Student: The target is a DNA-binding transcriptional dual regulator from Haemophilus influenzae: MAGVRHLLLMQSVCYSFYDLLERTQEHAFHILQDESVPLDSLLTATARFSLQSSARNQFFGRVAQQRIIDARCVVDVNVQGLPTPLQVSITTKSSARLKLITEKEVMLMFKAPWVKISEQPLANQPNQFPVNIKSLNEEEAILQFAESDIEFCATVQQLNQWQIGQQVWIHIDQEQIILATLG
The starting binder is a 68-residue minibinder: MYERLMRLIDELKKVLKKMIDDGDLDEEKLESILKDLERARDEASGKYRAIFAMLIFHTEMVLQMADQ

Here is the predicted structure of the unmutated complex.
Amino acid sequence: MAGVRHLLLMQSVCYSFYDLLERTQEHAFHILQDESVPLDSLLTATARFSLQSSARNQFFGRVAQQRIIDARCVVDVNVQGLPTPLQVSITTKSSARLKLITEKEVMLMFKAPWVKISEQPLANQPNQFPVNIKSLNEEEAILQFAESDIEFCATVQQLNQWQIGQQVWIHIDQEQIILATLG
Amino acid sequence: MYERLMRLIDELKKVLKKMIDDGDLDEEKLESILKDLERARDEASGKYRAIFAMLIFHTEMVLQMADQ
């Protein structure tokens, strides 16, 4: 089950990137040779397309520390507006690829289905935050952190389980967060 | 620089196409392309540098997801 879902996700992301590459090839000569054409038009179009096919939750942060736990690297990332770091579990190979050091700027991404909602906090779990349901429809909830402008997006399975304004807890599995650098 | 960008894009498309079609990601090749993109970005300026940075971002993302 997990392997099939991961394969389909990988194929979807690769298709989106392939599409981005084709659009880049189609427009690059014109954009690169004509100084009057703004770079923002290419980057905006490609970024918007990529975001529509990628994770609904995206944050920027800075590496606070790294620890090796059970042959994985757990990376603490400070995100402005959150009171505690987000913890991301990646392989040591992944950590080396990203060239992570303290204070390096990173982007964190996770999909709406990976954000779990509960009425009560879980004991001794990282990546949990109290939030209020700001908006709610048949597919998604927008969840507002009470102490900042931070918002999360979560998938909703049963609309009648939750109500707008309700205080709940979100939980994000540290192995589900994708960590990337800004090039 | 234009020819270098087009060549790297073609290399990326080949690796991605194989994953799309066969479910097979050649991570070693993709890592090699990432290093080439990083060198190209470091040598580039202006619009070229921004485009290489964008390609690096997405290439890293695919590799990070493959490790998950």
């Amino acid at each position: 089950m997990a392997g099939v879902r991961h394969l389909l996700l990988m194929q979807s992301v690769c298709y989106s990137f392939y599409d981005l590459l084709e659009r880049t090839q189609e427009h690059a000569f014109h954009i690169l040779q004509d100084e009057s054409v703004p770079l923002d038009s290419l980057l905006t179009a490609t970024a918007r397309f990529s975001l529509q096919s990628s994770a609904r939750n995206q944050f920027f942060g800075r590496v606070a520390q790294q620890r090796i736990i059970d042959a994985r690297c757990v990376v603490d990332v400070n995100v402005q507006g959150l009171p505690t770091p987000l913890q991301v579990s990646i392989t040591t190979k992944s950590s080396a690829r990203l060239k992570l050091i303290t204070e390096k700027e990173v982007m964190l991404m996770f999909k709406a289905p990976w954000v779990k909602i509960s009425e009560q906090p879980l004991a001794n779990q990282p990546n949990q935050f109290p939030v209020n349901i700001k908006s709610l429809n048949e597919e998604e909830a927008i969840l507002q952190f009470a102490e900042s402008d931070i918002e999360f997006c979560a998938t909703v399975q049963q609309l009648n389980q939750w109500q707008i304004g309700q205080q709940v807890w979100i939980h994000i599995d540290q192995e589900q967060i994708i960590l990337a650098t800004l090039g | 620089m234009y020819e270098r960008l087009m060549r790297l894009i073609d290399e990326l498309k080949k690796v991605l196409k194989k994953m799309i079609d066969d479910g097979d990601l050649d991570e070693e090749k993709l890592e090699s392309i990432l290093k080439d993109l990083e060198r190209a970005r470091d040598e580039a300026s202006g619009k070229y540098r921004a485009i290489f940075a964008m390609l690096i971002f997405h290439t890293e993302m695919v590799l990070q997801m493959a490790d998950q």
Where do they meet?

Tutor: The binder's first helix lies along the target's Cys14 to Gln25 stretch, and its second faces Arg97 and Lys99. Its third runs from target Leu32 to a hydrophobic patch around Met109 and Ile178. Every structure and outcome here is a computed prediction, untested by experiment. Mutations go into the template, the best binder so far, and the contact partners we name belong to the target.

Student: Binder Lys13 salt-bridges to Glu22 and hydrogen-bonds to Gln25, while Met54 touches Leu20 and Leu43. Is it favourable to put valine in place of Lys13 and tryptophan in place of Met54?

Tutor: No, the prediction is unfavourable. Valine loses both polar links, and tryptophan trades Leu43 for Thr46. Either could be responsible.

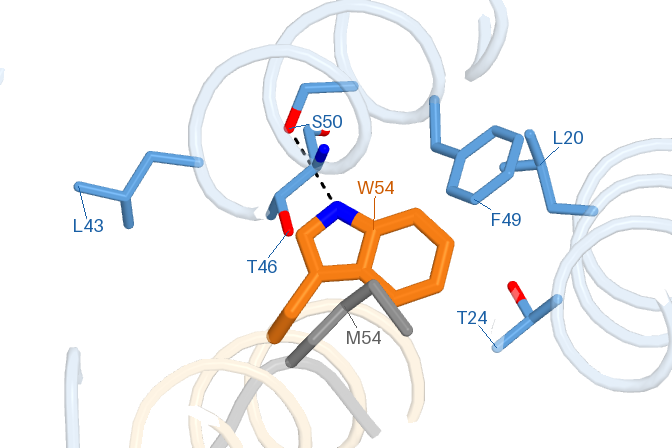
Tryptophan in place of Met54 near Leu20, Leu43 and Thr46, with the old side chain gray, the new orange and target residues blue. Throughout, dashed lines are the polar contacts of just the one model drawn; only those that persist from model to model count as bonds in the text.

Student: Glu31 pairs with Arg97, Glu60 hydrogen-bonds to Thr181, and Met65 meets Leu9, Met10, Val13 and Ile178. Does binding rise with aspartate, leucine and valine in their respective places?

Tutor: Yes, predicted binding rises, making this the template. Asp31 keeps the salt bridge, Val65 gives up Val13, and Leu60 leaves Thr181 to lie against Arg97 and Leu98. A hydrocarbon may suit those partners better than a carboxylate, though no mutation is isolated.

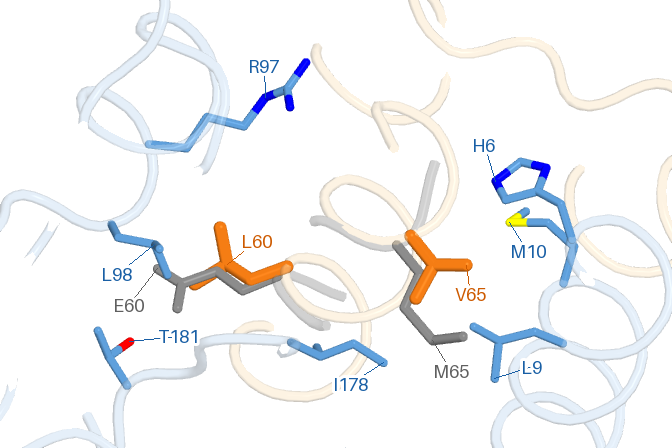
Valine in place of Met65 and leucine in place of Glu60, with Leu9, Met10, Arg97 and Leu98.

Student: Phe57 covers Met107 and Ala180, Met61 meets Met109, Val62 meets Val13, and Val65 meets Met10. Does isoleucine in place of the first three, with methionine in place of Val65, outperform the template?

Tutor: No, they are predicted to perform alike, so the template stays. Ile57 only grazes Thr181, while Ile61 adds Ile178, Ile62 adds Leu51, and Met65 swaps Met10 for Val13. Gains and losses may cancel.

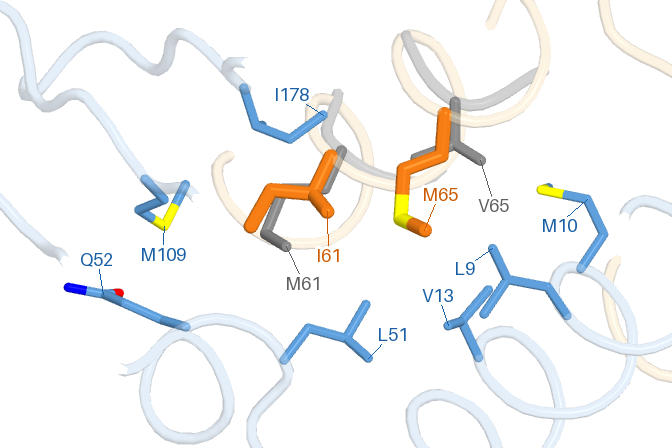
Methionine in place of Val65 and isoleucine in place of Met61, with Val13, Leu51 and Ile178.

Student: Lys13 holds Glu22, Glu38 pairs with Lys99, and Gln64 hydrogen-bonds to Leu179's backbone. Is a variant with proline, aspartate and glutamate in their respective places worth pursuing?

Tutor: No, it is predicted to bind far worse. Asp38 keeps its partner, but Glu64 abandons Leu179 for Ser94 and Arg97. Pro13 loses its polar links and, lacking a backbone NH, probably disturbs the first helix.

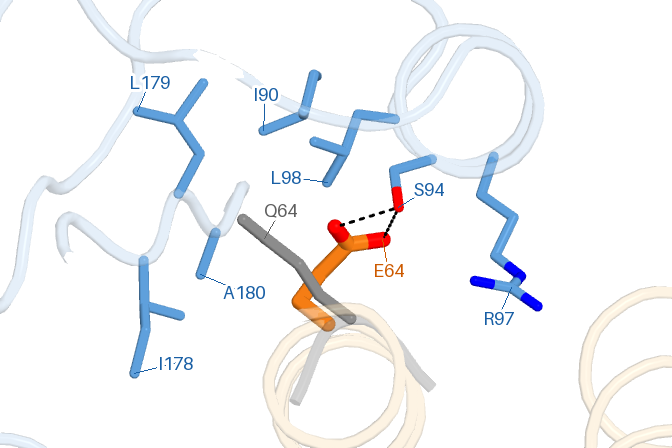
Glutamate in place of Gln64, with Ser94, Arg97 and Leu179.

Student: Loop residue Leu25 touches Met10, and Phe57 spans Met107 and Ala180 through Leu182. With phenylalanine in place of Leu25 and methionine in place of Phe57, is binding tighter or looser?

Tutor: Tighter in the prediction, so both carry forward. Phe25 still meets Met10, Met57 keeps only Ala180, and binder Val65 picks up Val13. The contacts don't readily explain the gain.

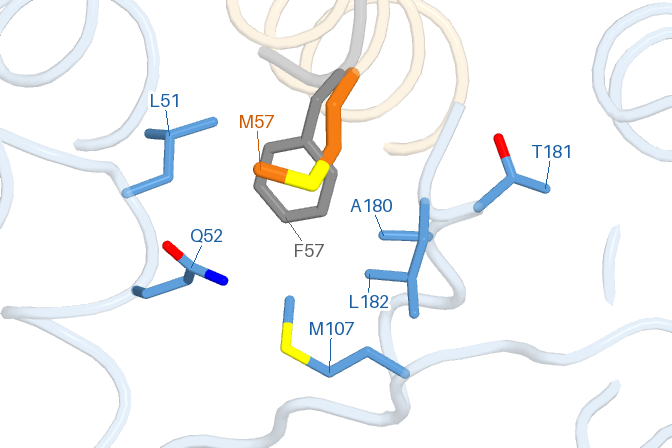
Methionine in place of Phe57, with Met107, Ala180 and Leu182.

Student: Met6 brushes Gln25 and Ala28, and Ile20 rests on Cys14, Tyr15 and Tyr18. Would leucine in place of Met6 and lysine in place of Ile20 be favourable?

Tutor: The prediction is neutral, and the template stands. Leu6 stays marginal. Lys20 loses Cys14 but keeps both tyrosines, perhaps because its hydrocarbon stem substitutes for isoleucine.

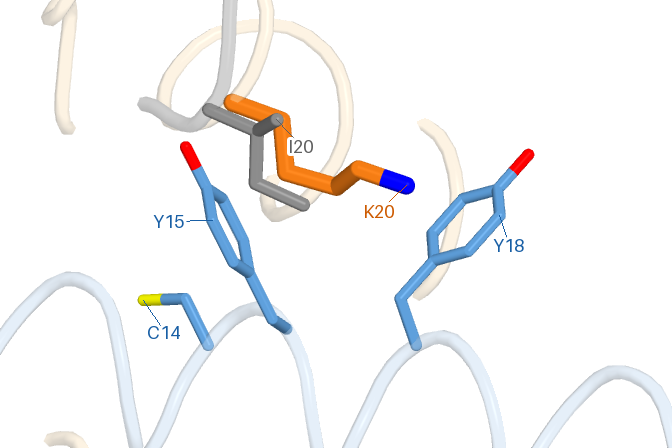
Lysine in place of Ile20, with Cys14, Tyr15 and Tyr18.

Student: Tyr48 touches Leu32, and Met61 sits against Met109, Ile178 and Ala180. Does binding rise with glutamine in place of Tyr48 and phenylalanine in place of Met61?

Tutor: No, it is predicted to fall. Gln48 retains Leu32, and Phe61 adds Val13, Leu51 and Ser54, but positions 57 and 61 both lose Ala180. The ring may crowd this patch, or glutamine may cover Leu32 less well.

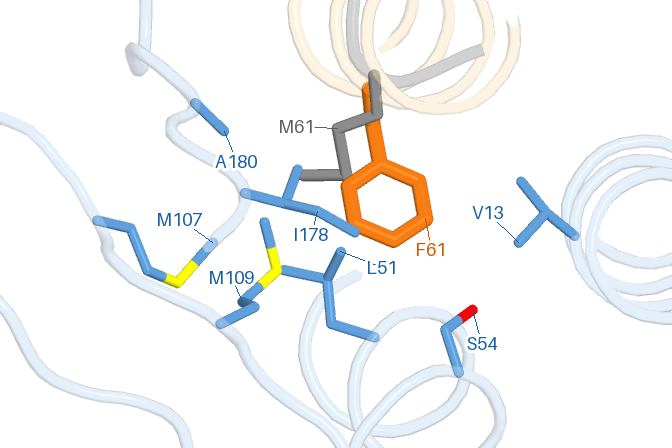
Phenylalanine in place of Met61, with Val13, Leu51, Met109 and Ala180.

Student: Leu12 meets Phe17 and Leu21, Lys17 meets Tyr18, and His58 meets Phe17, Leu20 and Ser50. Does tyrosine in place of Leu12 and His58, with arginine in place of Lys17, outperform the template?

Tutor: No, it underperforms in the prediction. All keep their partners, and Tyr58 adds hydrogen bonds to the Thr46 and Ala47 backbone. However, binder Met54 loses Leu20 and Val62 loses Val13, so the added bulk may displace neighbours.

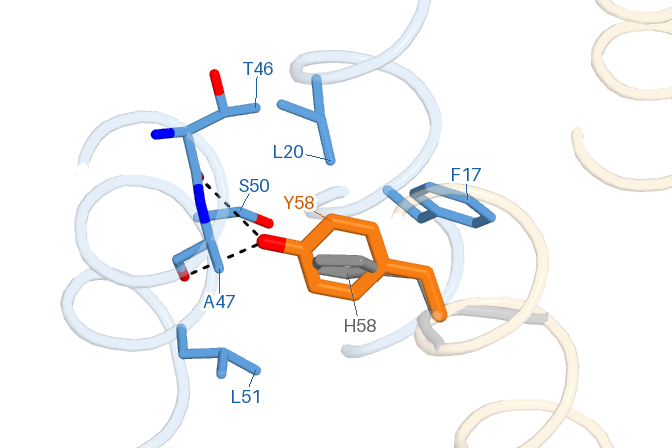
Tyrosine in place of His58, with Phe17, Leu20, Thr46 and Ala47.

Student: Lys17 touches Tyr18, Glu27 pairs with Lys93 and Arg97, and Val65 nestles among Leu9, Met10, Val13 and Ile178. Are arginine, lysine and threonine in their respective places worth pursuing?

Tutor: No, predicted binding is far worse. Arg17 keeps Tyr18, but Lys27 has no lasting partner and Thr65 loses Ile178. A positive charge facing basic residues and a hydroxyl in a greasy pocket are both plausible costs.

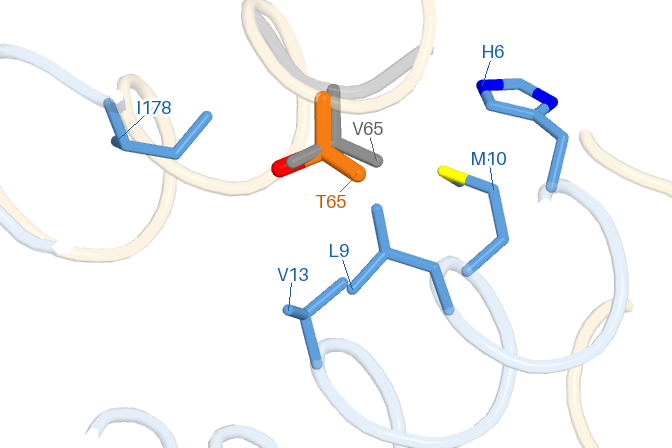
Threonine in place of Val65, with Leu9, Met10, Val13 and Ile178.

Student: Leu5 grazes Leu32, Lys13 pairs with Glu22, and Asp67 bonds to Ser94 and Arg97. With isoleucine, tyrosine and serine in their respective places, is binding tighter or looser?

Tutor: Looser, by prediction. Ile5 remains peripheral. Tyr13 hydrogen-bonds to Gln25 and Glu22's backbone, and Ser67 to Thr91 and Ser94, but these neutral groups probably cannot make up for the lost salt bridges.

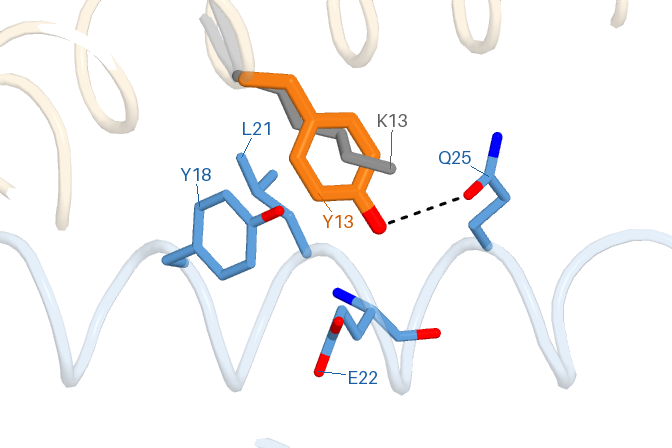
Tyrosine in place of Lys13, with Tyr18, Glu22 and Gln25.

Student: Leu12 rests on Phe17 and Leu21, Leu55 skims both, and Leu63 lies against Arg97. Are tryptophan, serine and methionine in their respective places favourable?

Tutor: No, they are predicted to be strongly unfavourable. Met63 keeps Arg97 and Ser55 hydrogen-bonds to Gln25, but Trp12 loses Phe17, and binder Ile9 loses Leu21 and Gln25. The first helix may have shifted as the hydrophobic packing changed.

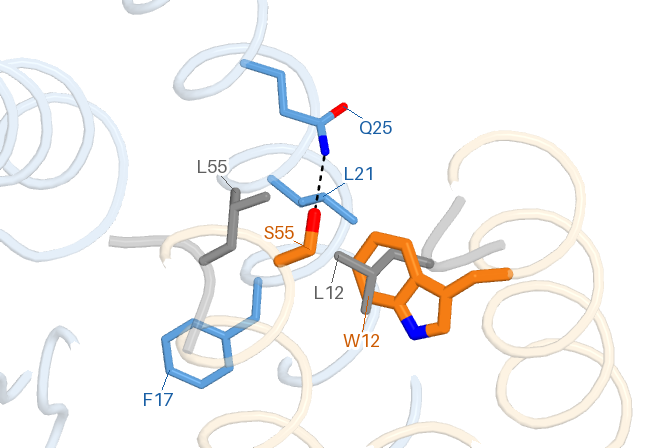
Tryptophan in place of Leu12 and serine in place of Leu55, with Phe17, Leu21 and Gln25.

Student: Glu27 pairs with Lys93 and Arg97, Met57 touches Ala180, Leu60 touches Arg97 and Leu98, and Val65 touches Met10. Does binding rise with isoleucine, phenylalanine, lysine and methionine in their respective places?

Tutor: No, modelled binding falls. Phe57 keeps Ala180 and Met65 loses Met10. Ile27 forfeits the salt bridges, and Lys60 makes only glancing contact, so the basic patch again seems poorly matched.

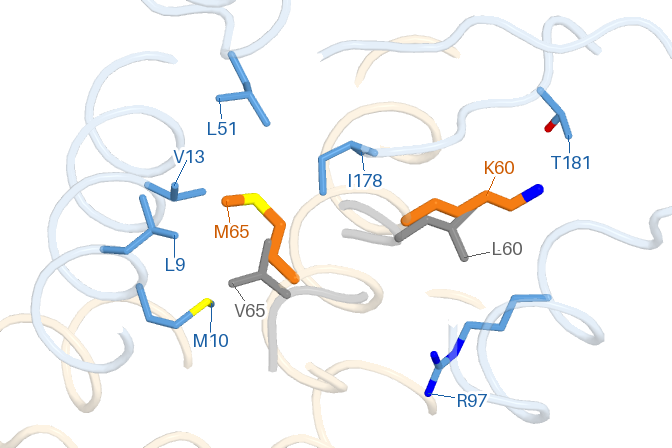
Methionine in place of Val65 and lysine in place of Leu60, with Met10, Val13 and Arg97.

Student: Ile9 meets Leu21 and Gln25, and Val65 hydrogen-bonds to His6 through a backbone atom. Does proline in place of both outperform the template?

Tutor: No, it is predicted to do far worse. No reliable bound arrangement emerges, so its contacts are unknown. Both prolines fall within helices and likely distort them.

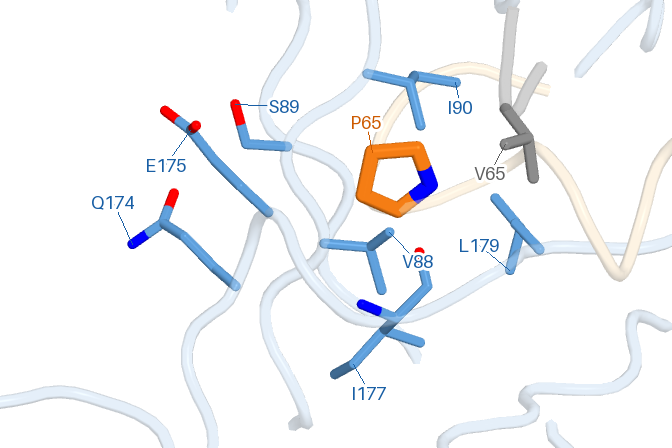
Proline in place of Val65, overlaid on the template's pose, with Ile90, Glu175 and Ile177.

Student: Leu60 covers Arg97 and Leu98, while Asp67 bonds to Ser94 and Arg97. Is methionine in place of Leu60, with tryptophan in place of Asp67, worth pursuing?

Tutor: No, expected binding is far worse. Met60 hardly reaches its partners, and Trp67 leans on Lys93 and Ser94 without polar bonds. Binder Glu27 also loses Arg97, and Glu38 loses Lys99, suggesting wider disruption of the charge pairing.

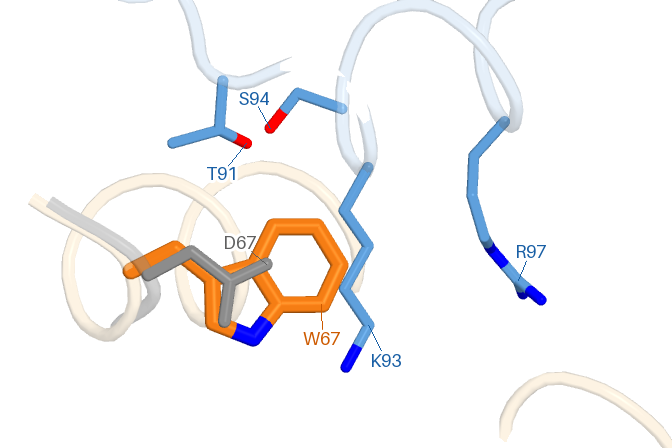
Tryptophan in place of Asp67, with Lys93, Ser94 and Arg97.

Student: Ile9 touches Leu21 and Gln25, and Leu34 touches Arg97. With leucine in place of Ile9 and asparagine in place of Leu34, is binding tighter or looser?

Tutor: Neither; predicted affinity roughly matches the template, which stays. Leu9 trades Leu21 for Thr24, and Asn34 lets go of Arg97, suggesting that contact matters little.

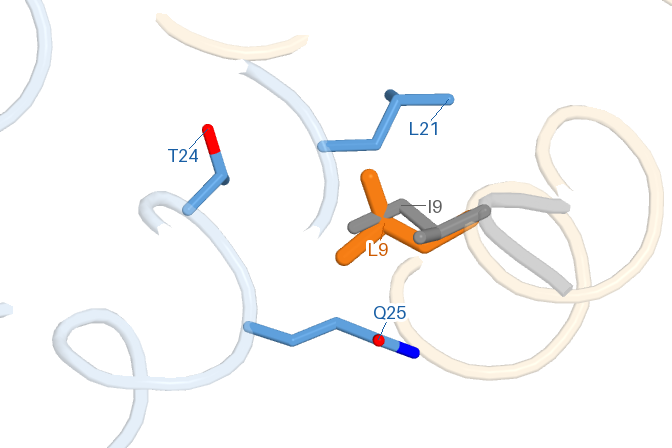
Leucine in place of Ile9, with Leu21, Thr24 and Gln25.

Student: Leu16 meets Cys14, Phe17 and Tyr18, Thr59 grazes Phe17, Met61 meets Met109 and Ile178, and Gln68 hydrogen-bonds to Glu175's backbone. Are alanine, phenylalanine, isoleucine and asparagine in their respective places favourable?

Tutor: Yes, the prediction is favourable, and this becomes the template. Ala16 keeps only Tyr18, while Phe59 settles against Phe17, perhaps using space that leucine vacates. Ile61 adds Leu51, and Asn68 adds a hydrogen bond to Arg72. The credit cannot be divided.

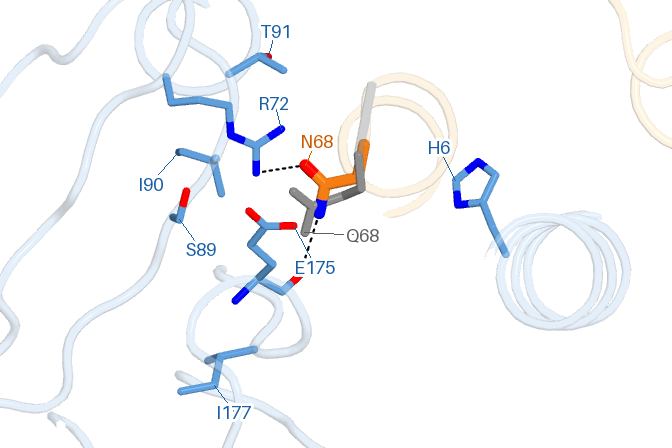
Asparagine in place of Gln68, with Arg72 and Glu175.

Student: Leu5 skims Leu32, Met6 skims Gln25 and Ala28, and Ile51 sits among Leu32, Leu39 and Leu42. Does binding rise with tyrosine, leucine and glutamate in their respective places?

Tutor: No, it is predicted to fall. Tyr5 rests on Thr24 and Leu32, and Leu6 stays marginal. Glu51 leaves the leucines for a salt bridge with Arg48, probably a poor exchange for hydrophobic burial.

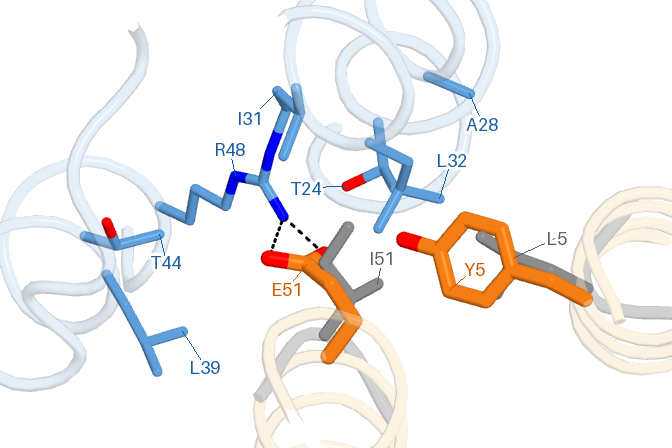
Glutamate in place of Ile51 and tyrosine in place of Leu5, with Thr24, Leu32, Leu39 and Arg48.

Student: Which design is best overall?

Tutor: The template carrying Ala16, Phe25, Asp31, Met57, Phe59, Leu60, Ile61, Val65 and Asn68. It is predicted to bind far better than the start, with a confidently modelled interface. Its sequence is: MYERLMRLIDELKKVAKKMIDDGDFDEEKLDSILKDLERARDEASGKYRAIFAMLIMHFLIVLQVADN

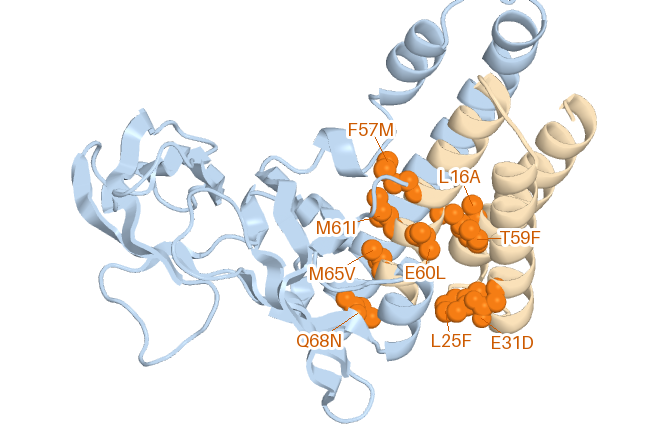
The final complex, with the target pale blue, the binder pale orange and side chains differing from the start as orange spheres.

Student: What does this target want from a binder?

Tutor: Allowing that the mutations came in groups, the predictions favour intact helices with well-fitted hydrophobic side chains. That means binder Leu12 and Phe59 against target Phe17, Ile51 among the target's leucines, Leu60 on Leu98, and Ile61 and Val65 around Ile178.

They also favour acidic binder residues at 27, 31, 38 and 67 along the target's basic stretch from Lys93 to Lys99, Lys13 opposite Glu22, and amides at 64 and 68 for hydrogen bonding. They disfavour helical prolines, positive charge facing Arg97, polar groups at 51 or 65, and larger rings at 12, 54, 58, 61 or 67, even when those add contacts.